The starting design was a 72-residue minibinder directed against a YgjP-like metallopeptidase domain-containing protein from Actinomycetota.

Target sequence (possibly one domain of the protein): MGAPQVEVRRSKRRRRTVSAYRDGEKVVVLIPASLTRAEERDWVATMVARLERSEQRRTPTDDELLQRARTLSDDYLGGLAVPESVRWVDNQQARWGSCSPGDRSIRLSSRLQGMPAWVLDYVVVHELAHLIEPAHDERFWSWVNRYPQAERAKGYLLGWSAAAQVEPPPGESDEID

Starting binder sequence: NYLSGLITLKKRPKGNSPDDRFFDGLLRLLRKMKRFAMSQNPTDKEKADIDEYFEELDHELRKARRRARRRR

Co-folded model of the target and the binder:
Amino acid sequence: MGAPQVEVRRSKRRRRTVSAYRDGEKVVVLIPASLTRAEERDWVATMVARLERSEQRRTPTDDELLQRARTLSDDYLGGLAVPESVRWVDNQQARWGSCSPGDRSIRLSSRLQGMPAWVLDYVVVHELAHLIEPAHDERFWSWVNRYPQAERAKGYLLGWSAAAQVEPPPGESDEID
Amino acid sequence: NYLSGLITLKKRPKGNSPDDRFFDGLLRLLRKMKRFAMSQNPTDKEKADIDEYFEELDHELRKARRRARRRR
């Protein structure tokens, strides 16, 4: 899917309010019927951008993280990685994520909560791949690289670490591979 | 996710007649009723409907207040 589908609804009952919400795959934007076409265009762009930022910043619960991880395993890892739990952790400054293959648990640094969804998804796929290949060898990376934005996400995390260099995280080598 | 925005409006002078106090009280009650409706865990579509309904009611109430001011 490229850009989101947008449905604009003009309402005679509205005077000054604009609303937006997601309905399945589309974004519904409700505006006053009195807006000009130029005002409509500007408000629609504004509200879509605001909605997308709000969706990116919404923190998934642990249950939502688990379902997200299982979906990513089905989509990119052939369903072979089956986690039992995924949870946020605070104060994990040395790495973005970790996996305990023995109990199939995954931990994600809360620092990821403010990052784009495709960055979070990369870290999840990386930790899921440990359930298939414990070592960071060629087979491990062949699994991780099935995620199409893997290189982009690695670059994002390297850039984030470099921008934070005033107080660099200890042991950041785990993030780079 | 649900978002709402307001189009900027000019500030209006406040009146202090008994009619003005009556309509201002009704407008405050309307805002409380909207807040209650929003607190009842509505869906995103229902939130948009609530916004629209209460804006319409607010508009009609302000319209009635203007008519009362002109007929004094």

All structures were predicted, and each effect was obtained by comparing modelled interfaces rather than by measurement.

The binder met the target through two elements. Its N-terminal strand and the adjoining loop paired with the target backbone, with binder Leu3, Gly5 and Ile7 hydrogen-bonded to target Ala20, Val18 and Arg16, respectively. Its second helix ran from target Tyr21 to the arginine-rich loop at Arg13 to Arg16, which faced binder Glu52, Glu55, Glu56 and His59.

## Candidate 1: Leu9Phe

With phenylalanine in place of Leu9, affinity was estimated to be close to that of the starting design. In the binder loop, leucine had rested against target Arg16, and the larger ring also reached Arg15. Elsewhere, binder Asn1 gained a backbone hydrogen bond to target Arg22, while binder Tyr2 lost its contacts with target Ser19 and Tyr21. These changes may have offset one another, and the starting design remained the current lead.

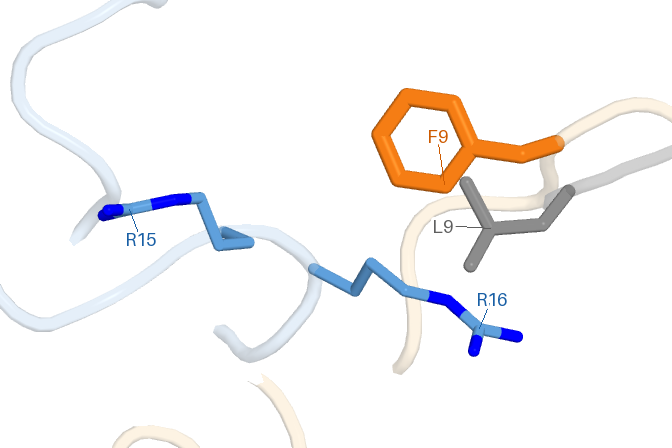
Phenylalanine (orange) in place of binder Leu9 (gray), with target Arg15 and Arg16 (blue). In every panel, a dashed line is a polar contact in that particular model; the discussion ignores those that don't recur across predictions.

## Candidate 2: Leu3Val

Were the binder to take on valine in place of Leu3, the predicted result would be an improvement in binding. This strand position kept its backbone pairing with target Ala20 and its contacts with Arg50 and Leu51, and now also nestled against Ala20 and Met47. Valine's β-branched side chain favors strand geometry and may have fitted this largely nonpolar patch better. Among other shifts, binder Ser4 gained a backbone hydrogen bond to target Arg50, and binder Asp51 lost its bond to target Ser19. The substitution was carried forward.

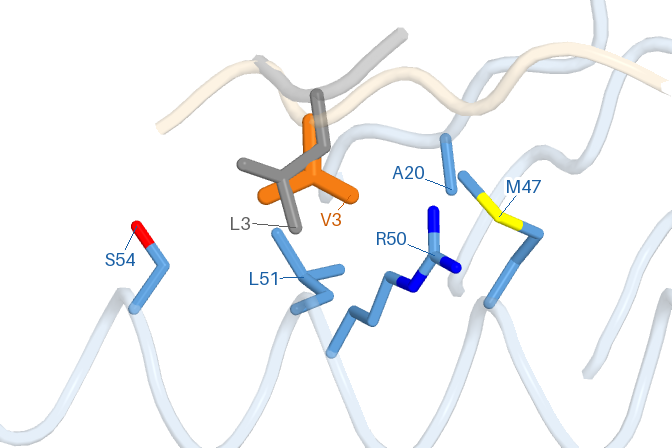
Valine in place of binder Leu3, with target Ala20, Met47, Arg50, Leu51 and Ser54.

## Candidate 3: Leu26Asp

Aspartate in place of Leu26 was predicted to be detrimental to binding relative to the current lead. Neither residue, in the binder's first helix, made sustained contact with the target, and small shifts at binder Ala48 did not explain the loss. A charge at a formerly hydrophobic position may have disturbed the binder's own fold. Leucine was retained.

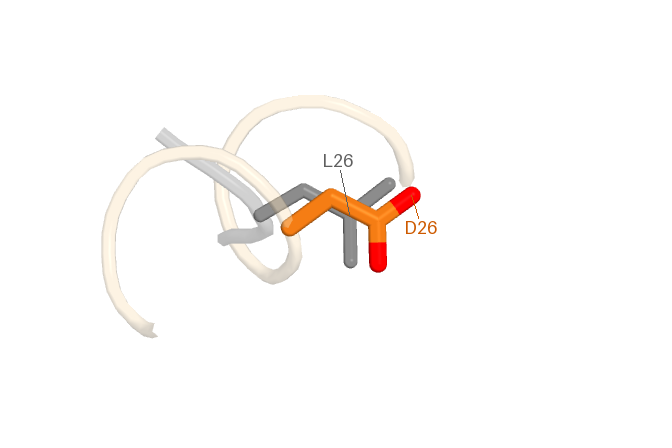
Aspartate in place of binder Leu26, with no target residue near enough to be drawn.

## Candidate 4: Thr8Pro

As long as it included proline in place of Thr8, the binder was expected to outbind the current lead. Threonine had made no lasting target contact, and proline only grazed target Arg16, so direct contacts explained little. Because proline restricts backbone rotation, it may have steadied the loop beside binder Ile7 in its bound shape. This candidate became the current lead.

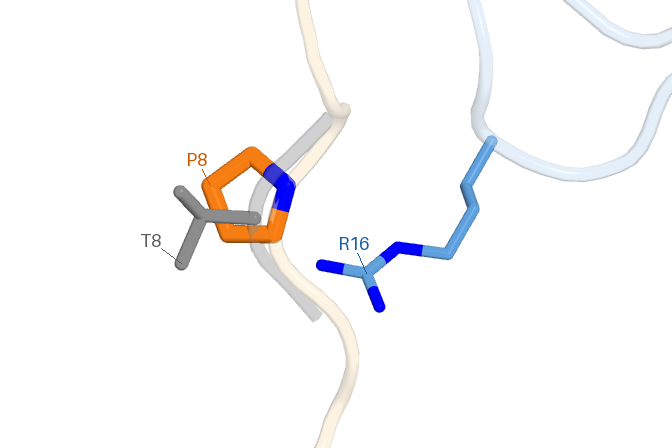
Proline in place of binder Thr8, with target Arg16.

## Candidate 5: His59Met

With methionine in place of His59, predicted binding was essentially unaffected. This second-helix position gave up its hydrogen bond to target Arg15 but lay against both Arg13 and Arg15. Target Arg15 also gained a salt bridge with binder Asp58 and came near the like charge of binder Arg62. The gains and losses apparently balanced, and histidine was kept.

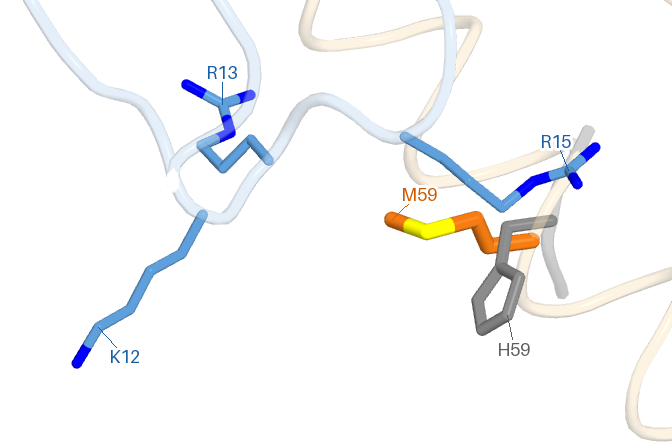
Methionine in place of binder His59, with target Lys12, Arg13 and Arg15.

## Candidate 6: Glu52Phe

The variant with phenylalanine in place of Glu52 was set against the current lead, and its computed binding was far inferior. From the second helix, glutamate had hydrogen-bonded to target Ser11 and formed salt bridges with Arg13 and Arg14. The variant could not be placed reliably on the target, so its contacts were unknown. A bulky nonpolar ring plausibly suited this polar site poorly, and the substitution was dropped.

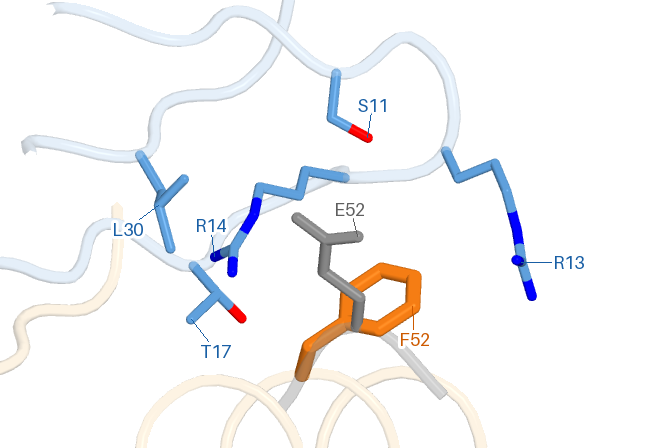
Phenylalanine in place of binder Glu52, with target Ser11, Arg13, Arg14, Thr17 and Leu30.

## Candidate 7: Glu55Asp

With aspartate in place of Glu55, affinity was estimated to be higher than that of the current lead. Both residues reached from the second helix to hydrogen-bond with the backbone of target Arg15, Arg16 and Thr17 and with the Thr17 side chain. Binder Ala48 regained a backbone hydrogen bond to target Arg14, while binder His59 lost its bond to target Arg15. The shorter side chain may have held the same network with less loss of flexibility. The substitution was carried forward.

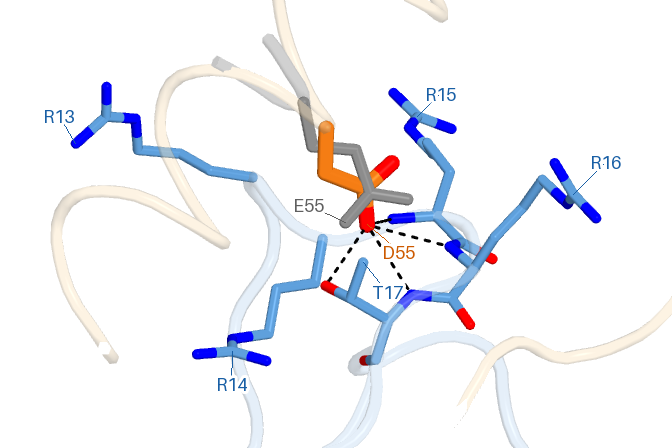
Aspartate in place of binder Glu55, with target Arg13 to Thr17.

## Candidate 8: Leu9Gln

Were the binder to carry glutamine in place of Leu9, no appreciable change in binding would be expected. The loop residue stayed against target Arg16 and added a hydrogen bond to it. Such a bond may gain little where water competes for both partners. Leucine was retained.

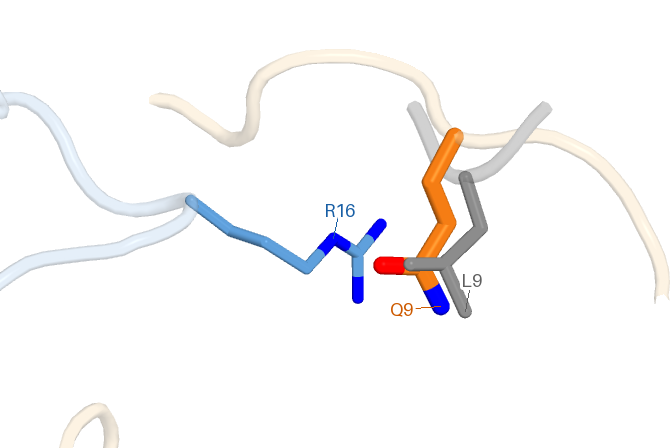
Glutamine in place of binder Leu9, with target Arg16 and the earlier binder superposed on the new pose.

## Candidate 9: Arg12Glu

Glutamate in place of binder Arg12 was predicted to be neutral for binding relative to the current lead. This loop position had no persistent target contact before or after. The charge reversal probably lay too far from the target's arginines to matter, and it was not adopted.

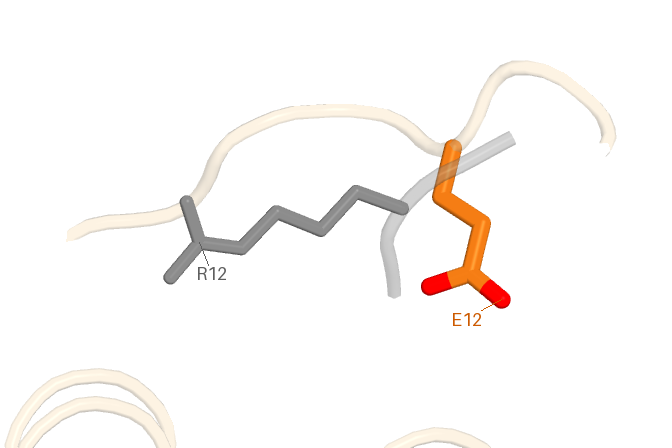
Glutamate in place of binder Arg12, with no target residue near enough to be drawn.

## Candidate 10: Asp55Pro

As long as it carried proline in place of Asp55, the binder was predicted to fall far short of the current lead. The hydrogen bonds to target Arg15, Arg16 and Thr17 all disappeared, leaving only a glancing contact with Thr17, and binder Glu52 lost its salt bridge to target Arg13. Proline's side chain cannot accept hydrogen bonds and may also have distorted the helix. Aspartate was kept.

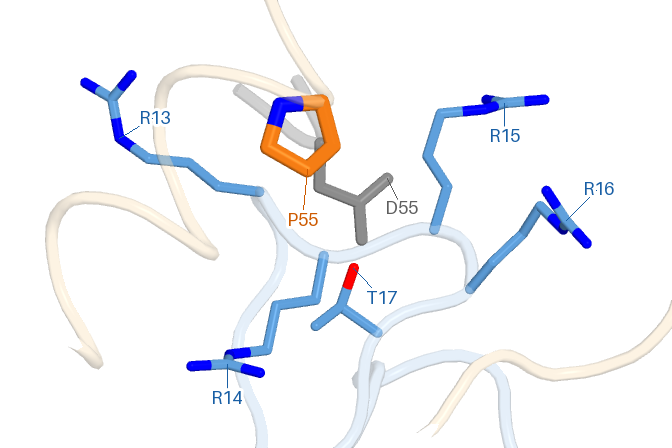
Proline in place of binder Asp55, with target Arg13 to Thr17.

## Candidate 11: Glu52Gln

With glutamine in place of Glu52, modelled binding was about the same. The neutral amide lost the salt bridges to target Arg13 and Arg14, yet still lay against both and hydrogen-bonded to Ser11. Together with the phenylalanine result, this suggested that shape and polarity mattered more here than charge. The current lead was unchanged.

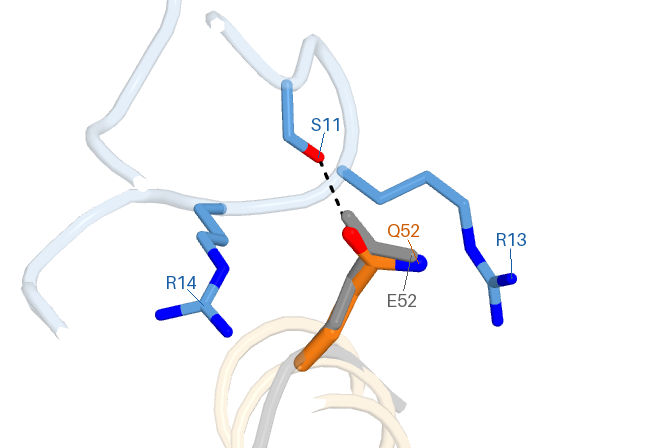
Glutamine in place of binder Glu52, with target Ser11, Arg13 and Arg14.

## Candidate 12: His59Asp

The variant with aspartate in place of His59 was compared with the current lead, and its predicted binding was indistinguishable. Both side chains leaned against target Arg15, and aspartate formed no salt bridge despite its complementary charge. As with methionine, the position appeared tolerant, and histidine stayed.

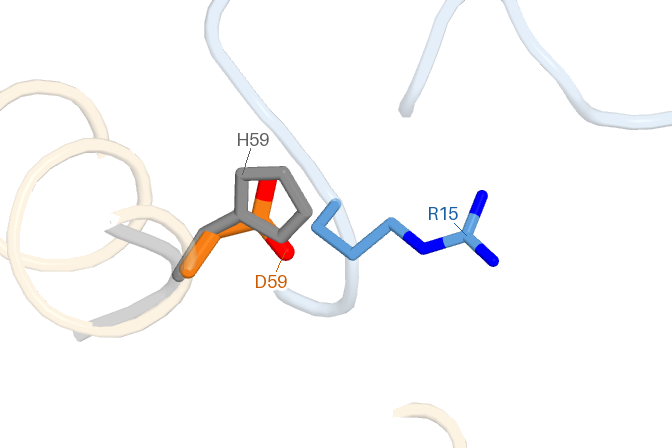
Aspartate in place of binder His59, with target Arg15.

## Candidate 13: Glu56Asn

With asparagine in place of Glu56, affinity was estimated to be close to that of the current lead. This second-helix residue still touched target Arg13 but lost its salt bridge, and binder Glu52 lost its own to target Arg13 and Arg14. These charge pairs again seemed to contribute little. The substitution was not carried forward.

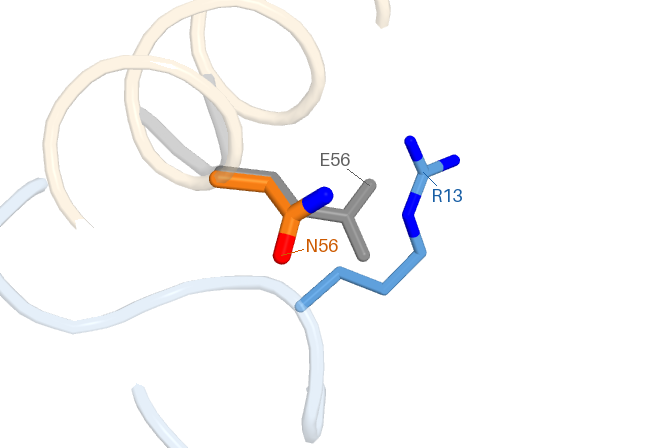
Asparagine in place of binder Glu56, with target Arg13.

## Candidate 14: Asp55Tyr

Were the binder to take on tyrosine in place of Asp55, the computed result would be a large loss of binding. No dependable bound arrangement emerged, so new contacts could not be assigned. Aspartate had fitted closely against the backbone of target Arg15 to Thr17, where a large ring probably could neither fit nor reproduce the carboxylate's hydrogen bonds. Aspartate was retained.

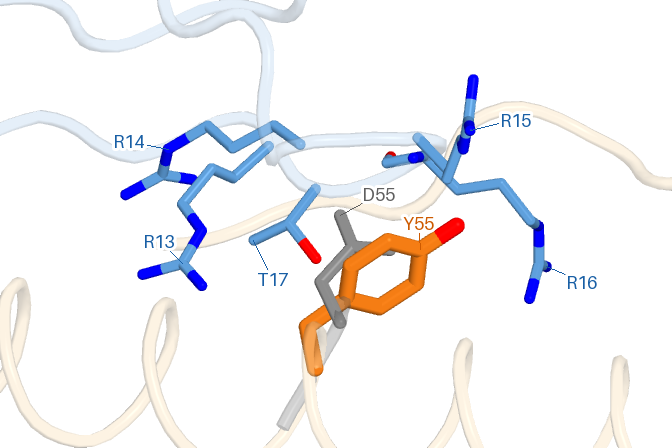
Tyrosine in place of binder Asp55, with target Arg13 to Thr17.

## Candidate 15: Asp44Asn

Asparagine in place of Asp44 was expected to be neutral for binding relative to the current lead. Both of these similarly sized residues sat against target Tyr21 from the second helix, suggesting that the contact needed no charge. Binder Ala48 gained a contact with target Leu30 without evident benefit, and the current lead stood.

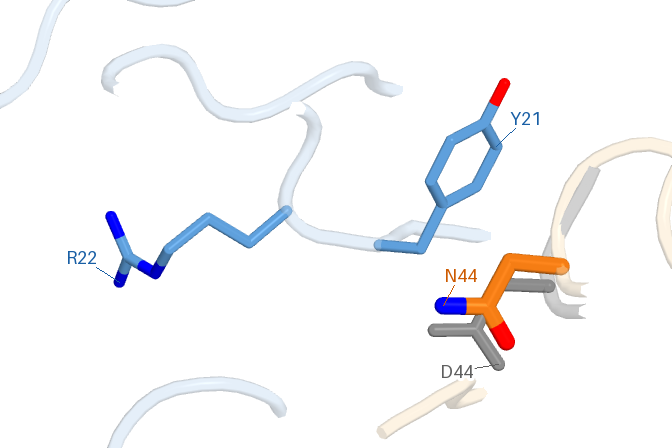
Asparagine in place of binder Asp44, with target Tyr21 and Arg22.

## Final design and target preferences

The highest-ranked design combined valine in place of Leu3, proline in place of Thr8 and aspartate in place of Glu55. It was predicted to bind far better than the starting design, and its interface was modelled with confidence.

Final binder sequence: NYVSGLIPLKKRPKGNSPDDRFFDGLLRLLRKMKRFAMSQNPTDKEKADIDEYFDELDHELRKARRRARRRR

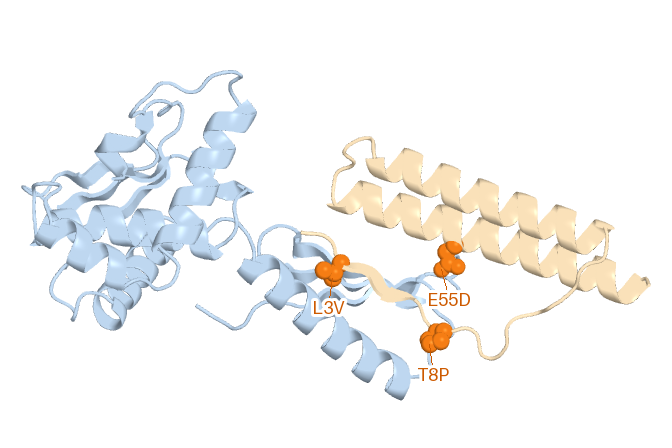
The final complex, with the target in pale blue, the binder in pale orange and the substituted Val3, Pro8 and Asp55 side chains as orange spheres.

The predictions favored a binder whose positions 3, 5 and 7 paired with the backbone of target Ala20, Val18 and Arg16. Compact, β-branched valine suited position 3, binder Ile7 lay among target Val18, Pro32, Leu35 and Trp43, and proline was preferred at position 8. On the second helix, they favored a short carboxylate at position 55 to engage the backbone of target Arg15 to Thr17, and glutamate or glutamine at position 52 to reach target Ser11.

Although the target loop was rich in arginine, hydrogen bonding and fit appeared to count for more than salt bridges, and binder positions 9, 12, 44, 56 and 59 tolerated the substitutions tried. The predictions disfavored aromatic rings at positions 52 and 55, proline at 55, and aspartate at the hydrophobic position 26.